Reading an antibody interface with Protein C10

Target, Protein C10 from Endopterygota (possibly one domain of it): MSYLTNFTNETGKSILVDILKTINLAENSQKITEAKAIAGKEMIAMMQYVFPIVMQIQIDVIKNYGFAANREGLC

Starting antibody Fv: VH: QVQLQQSGPELVKPGASVKMSCKASGYTFTIIYTGWVKQRTGQGLEWIGEIFLDYGFTYYNEKFKDKATLTADKSSNTAYMQLSSLTSEDSAVYFCARKGVKHGAAFVYWGQGTTVTVSS VL: DIELTQSPASLSASVGETVTITCRASGNINNYLAWYQQKQGKSPQLLVYKASNLADGVPSRFSGSGSGTQYSLKINSLQPEDFGSYYCQHVLPSESQTFGGGTKLEIK

Folding the sequences together gives this model.
Amino acid sequence: MSYLTNFTNETGKSILVDILKTINLAENSQKITEAKAIAGKEMIAMMQYVFPIVMQIQIDVIKNYGFAANREGLC
Amino acid sequence: QVQLQQSGPELVKPGASVKMSCKASGYTFTIIYTGWVKQRTGQGLEWIGEIFLDYGFTYYNEKFKDKATLTADKSSNTAYMQLSSLTSEDSAVYFCARKGVKHGAAFVYWGQGTTVTVSS
Amino acid sequence: DIELTQSPASLSASVGETVTITCRASGNINNYLAWYQQKQGKSPQLLVYKASNLADGVPSRFSGSGSGTQYSLKINSLQPEDFGSYYCQHVLPSESQTFGGGTKLEIK
Repeated sequence: MSYLTNFTNETGKSILVDILKTINLAENSQKITEAKAIAGKEMIAMMQYVFPIVMQIQIDVIKNYGFAANREGLC
Repeated sequence: QVQLQQSGPELVKPGASVKMSCKASGYTFTIIYTGWVKQRTGQGLEWIGEIFLDYGFTYYNEKFKDKATLTADKSSNTAYMQLSSLTSEDSAVYFCARKGVKHGAAFVYWGQGTTVTVSS
Repeated sequence: DIELTQSPASLSASVGETVTITCRASGNINNYLAWYQQKQGKSPQLLVYKASNLADGVPSRFSGSGSGTQYSLKINSLQPEDFGSYYCQHVLPSESQTFGGGTKLEIK
């Protein structure tokens, strides 16, 4: 892994804002709601049915920034 | 109403592979988990695994993870299962099933089954 | 992995009788248990989800109960259409969402 990092507070804030915006899109919000209903309240079921969806949304958002960050020295 | 239509019966030789399909109609949920279940003649049900159609997340019974490969095509609302290196132990009816929202991860909707016969 | 021990494996009963089928889990499954009915040559059908909730269209003579590791399906006043095979399944996620071994319910 070779980085020239310019991961700033501004970039980190933008990623968090974009993750929250993406989670709140109607399609994703409905997926998460349905996944919670399938999982119920137990943490192990949430870990299998809910958290992977949220993680995938985060990965997809970070991938947009990771492309730019890789060019600027994160990788 | 939700209906799951499975592909037709398969007569195959040992060592071959087979790929079967499970197509849904009438499904109104955005989150789709399709599971696969094996039943040999006169025997019980075995959970093979399940797939989330949107992102392709897969979960396998350890017993089947070198035997079965689950894939999906979200645009056609179809799940697939491929069985490899077939032996007589793989002769069975294979069901697909889907989870309902609010049913505590239970399988609510079931296909009619695909019969696989491995002849030697 | 959590294993399910279902008993009895077979059961003969007359129309009008009440029967109970049990499902014991090797670890706590927190009511993530479903019951299915399967008639000869047909697909399974959901009877009970979350241990005690009847699926839509299931007659009230069926009931599920239990918690932790011990679960039961009770069928009051058996009808001719109730004969067939019954399976429990735990659906608390792990590597496997295993089925019990099944109970074949036959007419006496």

The site spans a helical stretch of the target from Asn28 to Ala39, a loop from Gly40 to Glu42, and a second helical stretch from Ile44 to Ile57. Binder residues are marked HC (heavy chain) or LC (light chain), and unmarked residues belong to the target. Numbering is sequential along each chain and follows no antibody scheme.

Every structure here, and every gain, loss or tie, is computed rather than measured. Each mutant is built on and compared with the current lead, initially the starting design.

1. Weaker or stronger: the binder with HC Tyr33→Glu + HC Tyr59→Asn + HC Val101→Ile + LC Asn30→Tyr? Prediction: much weaker. In the lead, HC Tyr33 lies against Ile38 and Tyr49 and hydrogen-bonds to the Tyr49 backbone. HC Tyr59 engages Gln48, HC Val101 meets Glu34, and LC Asn30 bonds to Glu42. The mutant cannot be placed reliably. Swapping a ring for a charge beside nonpolar Ile38 is a plausible cause, though no mutation is tested alone.

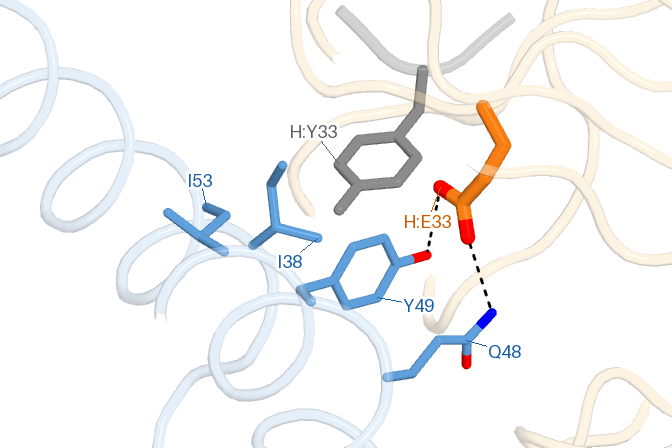
HC Tyr33→Glu, with the old side chain gray, the new one orange, and target Ile38, Gln48, Tyr49 and Ile53 blue. Dashes in these pictures mark polar contacts in a single prediction; only those that persist from model to model count as bonds in the text.

2. Which way does HC Thr30→Met + HC Gly104→Ala shift affinity? Prediction: neither way; it is likely about unchanged. In CDR-H1, methionine gives up threonine's side-chain hydrogen bond to Glu34 but keeps the backbone one, and spreads across Glu27, Gln30, Lys31 and Glu34. Wider contact may offset the lost bond. HC residue 104 only grazes Ile38 in either form. The lead stays.

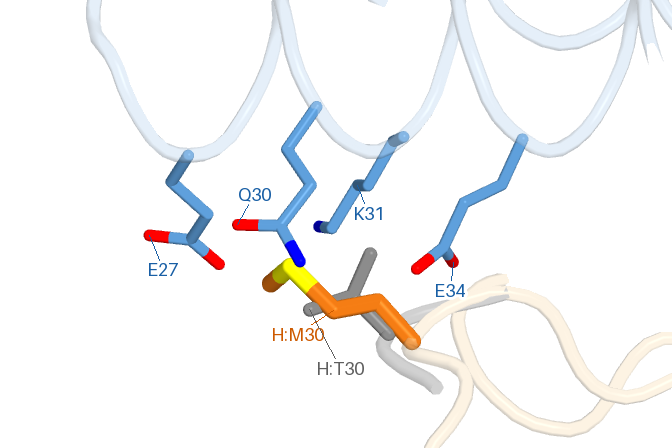
HC Thr30→Met beside target Glu27, Gln30, Lys31 and Glu34.

3. How does HC Phe52→Tyr + HC Gly100→Pro rate for binding? Prediction: harmful, most likely. HC Phe52 rests against Ile53 in the lead, while HC Gly100 skims Ile38. No dependable pose emerges for the mutant. The added hydroxyl may suit its nonpolar neighbor poorly, or proline may distort CDR-H3.

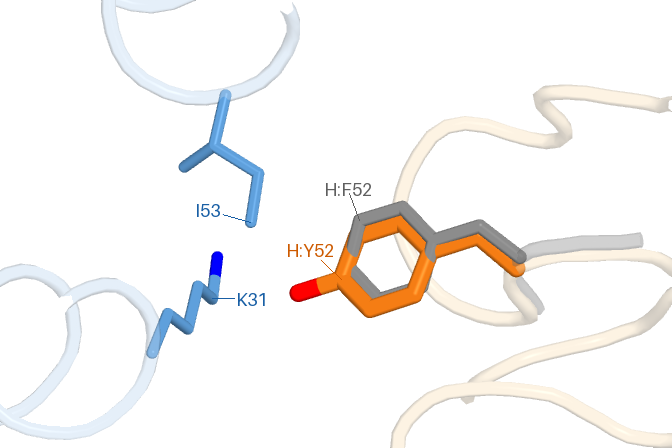
HC Phe52→Tyr with target Lys31 and Ile53.

4. Does LC Ser94→Ile + LC Glu95→Asp weaken or strengthen the grip? Prediction: it strengthens it. In CDR-L3, serine hardly reaches Gln48, whereas isoleucine nestles against Gln48 and Tyr49 and bonds to Gln48 through its backbone. LC Pro93 loses its contact with Tyr49, and LC residue 95 has no lasting contact before or after. The larger nonpolar side chain is thus the likelier contributor. Both mutations enter the current lead.

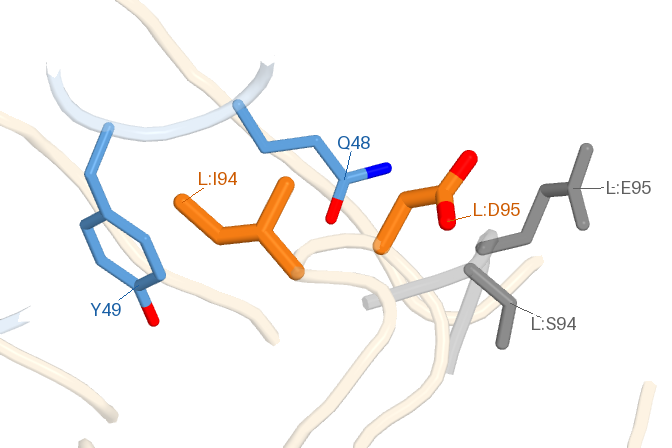
LC Ser94→Ile + LC Glu95→Asp near target Gln48 and Tyr49, with the old binder laid onto the new pose.

5. Is the binder weaker or stronger with HC Ile31→Leu + LC Pro93→Ser? Prediction: far weaker. In the lead, HC Ile31 fits against Lys31, Glu34, Ala35 and Ile38, with a backbone bond to Glu34, while LC Pro93 just brushes Gln48. The mutant's placement is uncertain. Leucine is as large as isoleucine but branches differently, which could spoil a close fit along the helix.

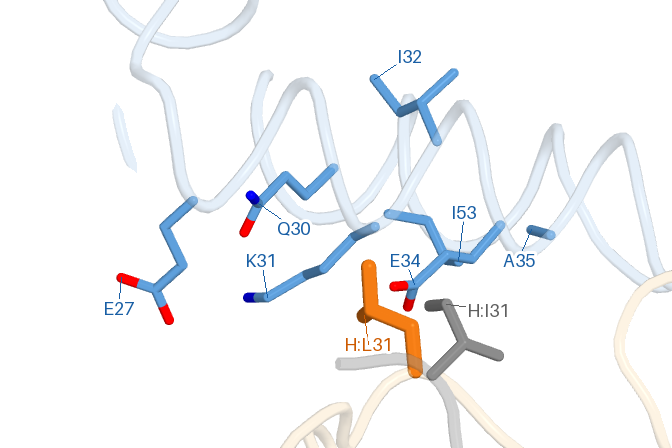
HC Ile31→Leu, laid onto the earlier design's pose, among target Glu27, Gln30, Lys31, Ile32, Glu34, Ala35 and Ile53.

6. In which direction does HC Phe57→Tyr + HC Gly104→Ala move affinity? Prediction: neither, to any clear degree. The CDR-H2 ring stays against Pro52, and its packing with Gln56 becomes a hydrogen bond. HC Ala104 remains peripheral, while HC Tyr55 loses a bond to Lys31 and HC Lys74 its salt bridge to Glu27. A hydroxyl seems tolerable beside polar Gln56, but the lead stays.

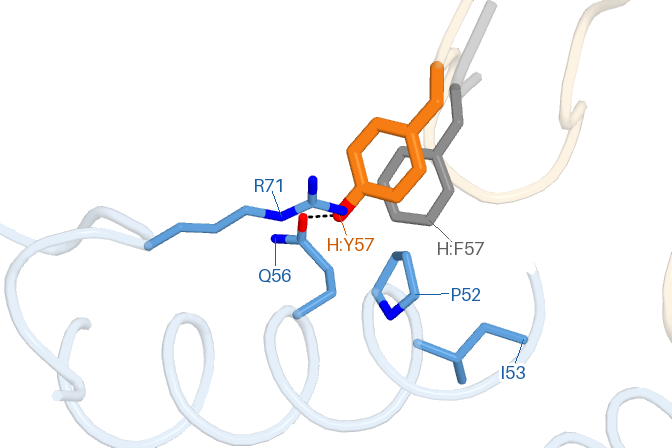
HC Phe57→Tyr with target Pro52, Ile53, Gln56 and Arg71.

7. How would you rate HC Phe57→Leu + LC Leu92→Asn? Prediction: very harmful, most likely. The lead has HC Phe57 against Pro52 and Gln56, and LC Leu92 against Ile44 and Ala45. The mutant yields no trustworthy pose. One mutation removes a flat ring and the other puts a polar amide beside nonpolar residues, so either could be costly.

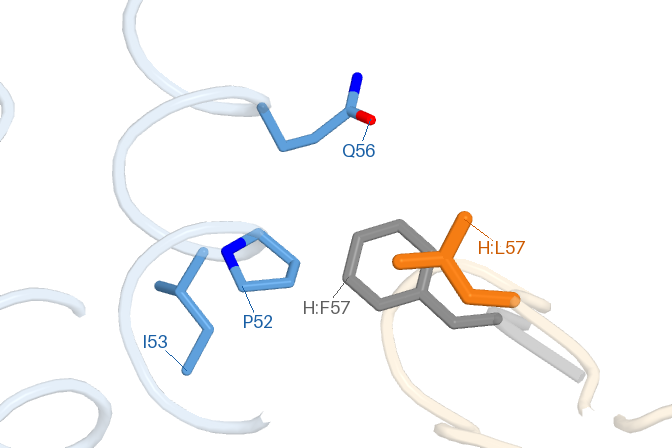
HC Phe57→Leu near target Pro52, Ile53 and Gln56.

8. Does HC Ala105→Tyr + LC Gln97→Phe loosen or tighten the hold? Prediction: it loosens it greatly. In the lead, HC Ala105 touches Tyr49 and shares a backbone hydrogen bond with Ile38, and LC Gln97 lies at the edge of Tyr49. Adding bulky rings at both places may crowd that target residue, though the mutant's pose is too uncertain to confirm this.

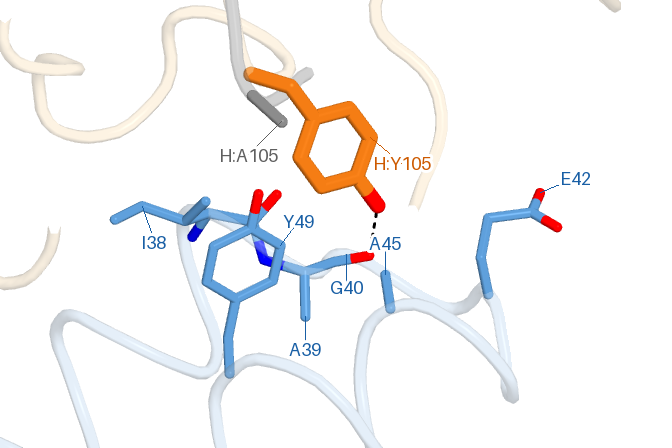
HC Ala105→Tyr with target Ile38, Ala39, Gly40, Glu42, Ala45 and Tyr49.

9. Stronger or weaker: the binder with HC Gly100→Ser + LC Pro93→Ser? Prediction: stronger. Both positions make only glancing contacts before and after, HC Ser100 with Ile38 and LC Ser93 with Ile44, Gln48 and Tyr49. Nearby, HC Val101 gains contact with Ile38 and the LC Val91 backbone bonds to Tyr49, although HC Lys99 loses its packing there. The benefit may come from loops settling differently. Both mutations join the lead, and the tolerance of LC Ser93 here points to HC Ile31→Leu as the likelier problem in mutant 5.

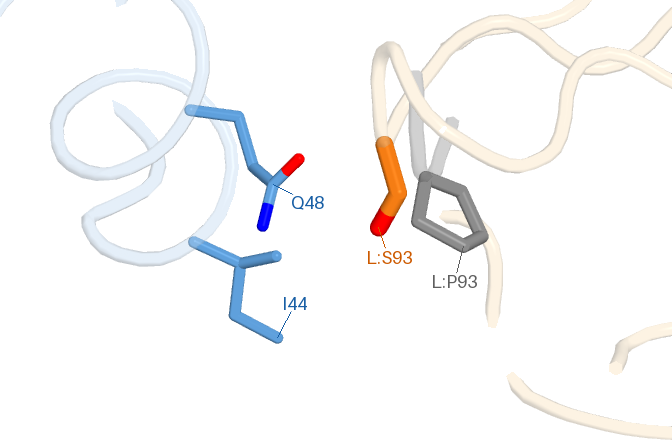
LC Pro93→Ser beside target Ile44 and Gln48.

10. Where does HC Phe52→Tyr + LC Asn30→Thr + LC Val91→Tyr + LC Leu92→His send affinity? Prediction: downward. HC Tyr52 keeps the contact with Ile53 but loses that with Lys31. LC Thr30 no longer hydrogen-bonds to Glu42, and LC Tyr91 loses the backbone bond to Tyr49. LC His92 makes only faint contacts where leucine lay against Glu42 and Ile44. As in mutant 7, a more polar replacement for this leucine accompanies a decline, but the blame cannot be assigned.

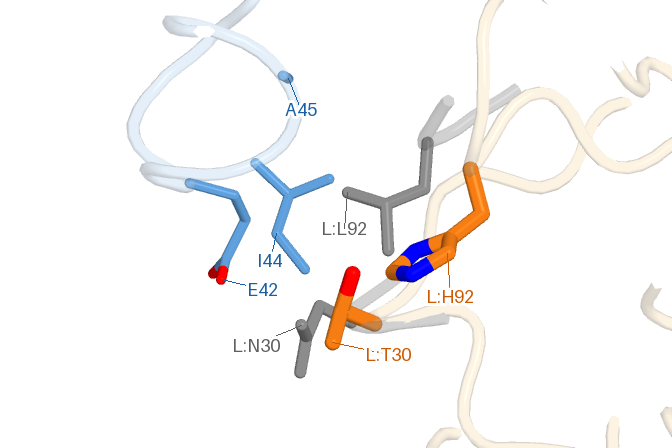
LC Leu92→His and LC Asn30→Thr with target Glu42, Ile44 and Ala45.

11. What rating does HC Ala105→Pro + LC Asn30→Ser earn? Prediction: neutral, most likely. Proline, which has no backbone NH, gives up the hydrogen bond with Ile38 but sets its compact ring against Ile38 and Tyr49. In CDR-L1, serine still touches Glu42 without asparagine's hydrogen bond, and elsewhere LC Asp95 gains a bond to Gln48. These trades appear to cancel, and the lead stays.

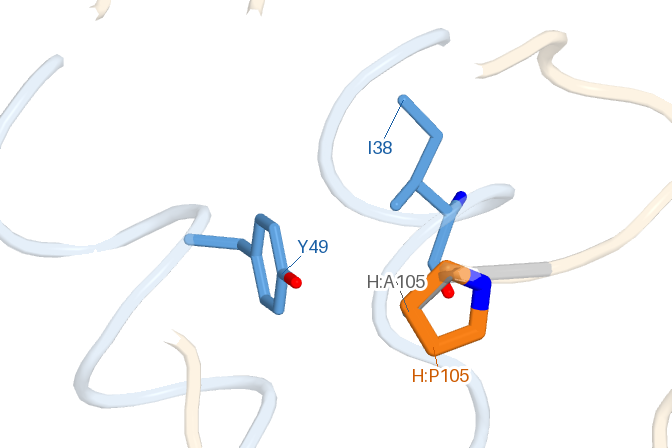
HC Ala105→Pro with target Ile38 and Tyr49.

12. Is the grip weakened or strengthened by HC Asp54→Asn + HC Ala105→Pro + HC Val108→Ala + LC Asn30→Ser? Prediction: strengthened. HC Pro105 and LC Ser30 behave as in mutant 11, so the difference points to the other two mutations. HC Asn54 forfeits a salt bridge with Lys31 but removes a negative charge near Glu27, and HC Tyr55 now bonds to Lys31. Relief of repulsion is plausible, though HC residue 108, with no steady target contact either way, could act indirectly. All four mutations enter the lead.

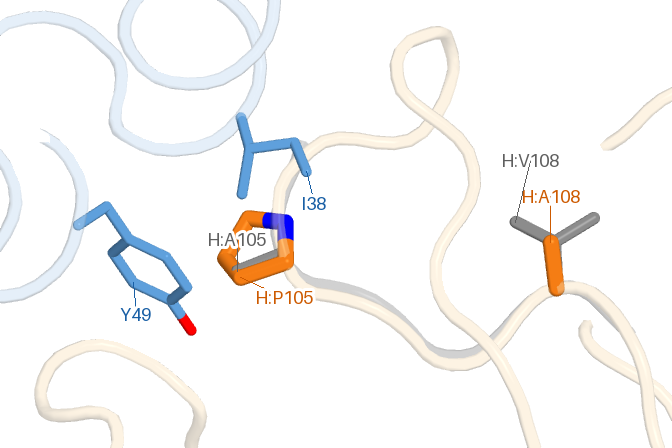
HC Ala105→Pro and HC Val108→Ala, shown with target Ile38 and Tyr49.

13. Weaker or stronger with HC Phe29→Ser + LC Val91→Asn? Prediction: neither. Serine loses most of the ring's contact with Glu34, while LC Asn91 gains a backbone bond to Tyr49, which valine only grazed. HC Lys99 exchanges its hydrogen bond to Tyr49 for packing against Ile38 and Tyr49. The CDR-H1 ring seems dispensable in this combination, and the lead stays.

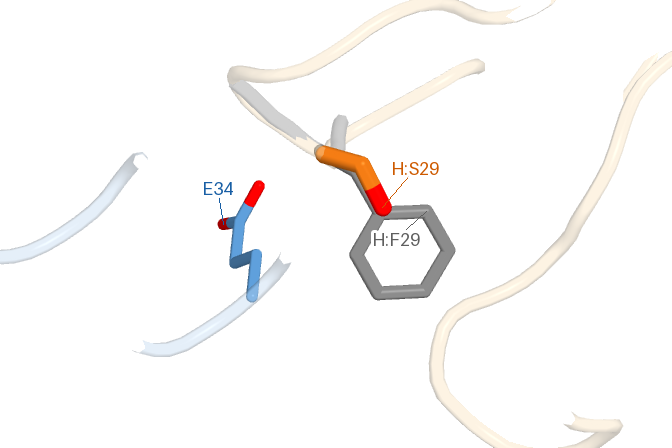
HC Phe29→Ser next to target Glu34.

14. Which way does affinity go with HC Phe57→Val + LC Tyr32→Asn? Prediction: it likely drops. Valine falls short of Pro52 and Gln56. LC Tyr32 had covered Ala39, Glu42 and Ala45 and hydrogen-bonded to the backbone of Ala39, Lys41 and Glu42, whereas asparagine scarcely reaches Glu42. Both replacements appear too short, so contact thins at opposite ends of the site.

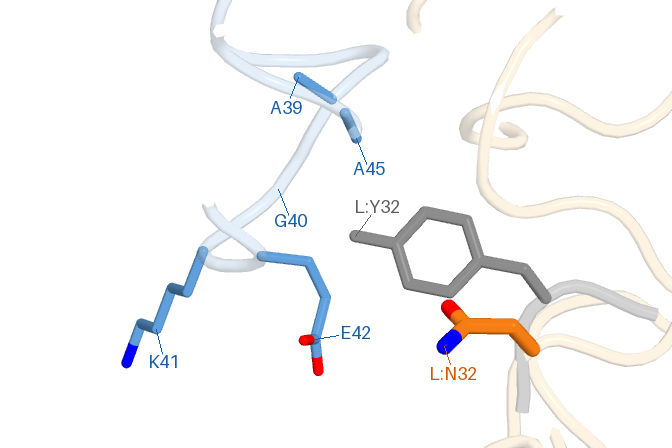
LC Tyr32→Asn with target Ala39, Gly40, Lys41, Glu42 and Ala45.

15. How should LC Tyr32→Glu + LC Asp95→His be rated? Prediction: harmful, most likely. Glutamate meets Gly40 and Lys41 and keeps a bond to the Lys41 backbone, but loses tyrosine's contacts with Ala39, Glu42 and Ala45. Histidine loses aspartate's bond to Gln48, and HC Pro105 slips away from Ile38 and Tyr49. Together with mutant 14, this suggests the target loop prefers a ring with a hydroxyl to a smaller polar group.

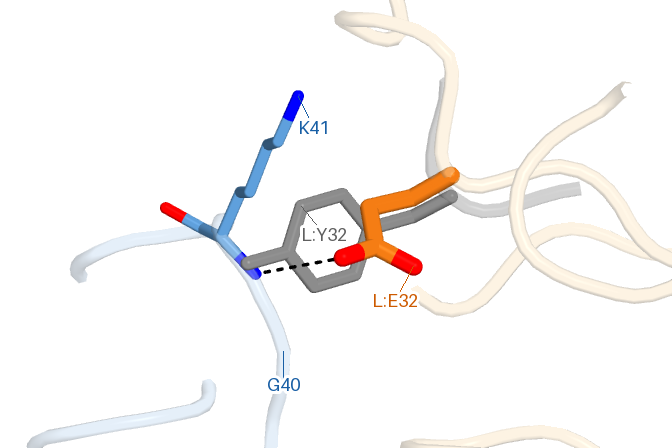
LC Tyr32→Glu near target Gly40 and Lys41, with the old binder laid onto the new pose.

The best design overall is mutant 12, which also carries the mutations of mutants 4 and 9. It is predicted to bind far better than the start, with moderate confidence in the modelled interface.

Final sequence: VH: QVQLQQSGPELVKPGASVKMSCKASGYTFTIIYTGWVKQRTGQGLEWIGEIFLNYGFTYYNEKFKDKATLTADKSSNTAYMQLSSLTSEDSAVYFCARKSVKHGPAFAYWGQGTTVTVSS VL: DIELTQSPASLSASVGETVTITCRASGNISNYLAWYQQKQGKSPQLLVYKASNLADGVPSRFSGSGSGTQYSLKINSLQPEDFGSYYCQHVLSIDSQTFGGGTKLEIK

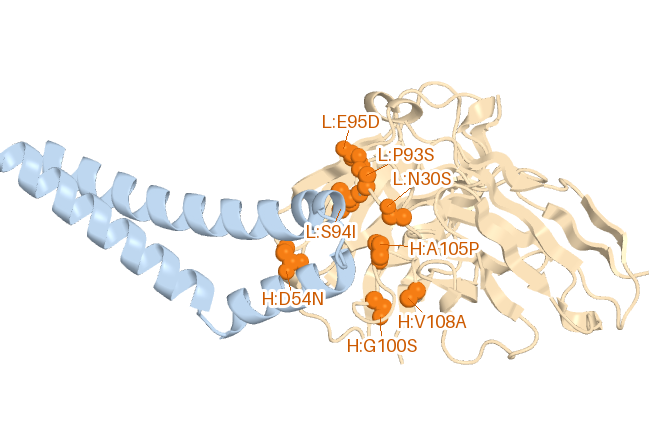
The whole final complex, with the target pale blue, the binder pale orange, and side chains that differ from the start as orange spheres.

What does this target want? The predictions favor close nonpolar cover around Ile38 and Tyr49, supplied by HC Ile31, HC Tyr33, HC Val101, compact HC Pro105 and LC Ile94. They favor aromatic rings at HC 52, 55 and 57 along Pro52, Ile53 and Gln56, with either phenylalanine or tyrosine at HC 57. Around the target loop, they favor LC Tyr32 for its reach to the backbone and LC Leu92 against Ile44. Polar partners appear to suit Glu34 (HC Thr30) and Gln48 (LC Ser93 and LC Asp95), and a neutral HC 54 may be preferable near Glu27.

The predictions argue against shortening or charging the interface tyrosines, removing the ring at HC 57, making LC 92 polar, or adding bulky rings around Tyr49. HC Ile31→Leu and HC Phe52→Tyr also call for caution, however conservative they look. Since every mutant combines mutations, each single-position preference remains an inference.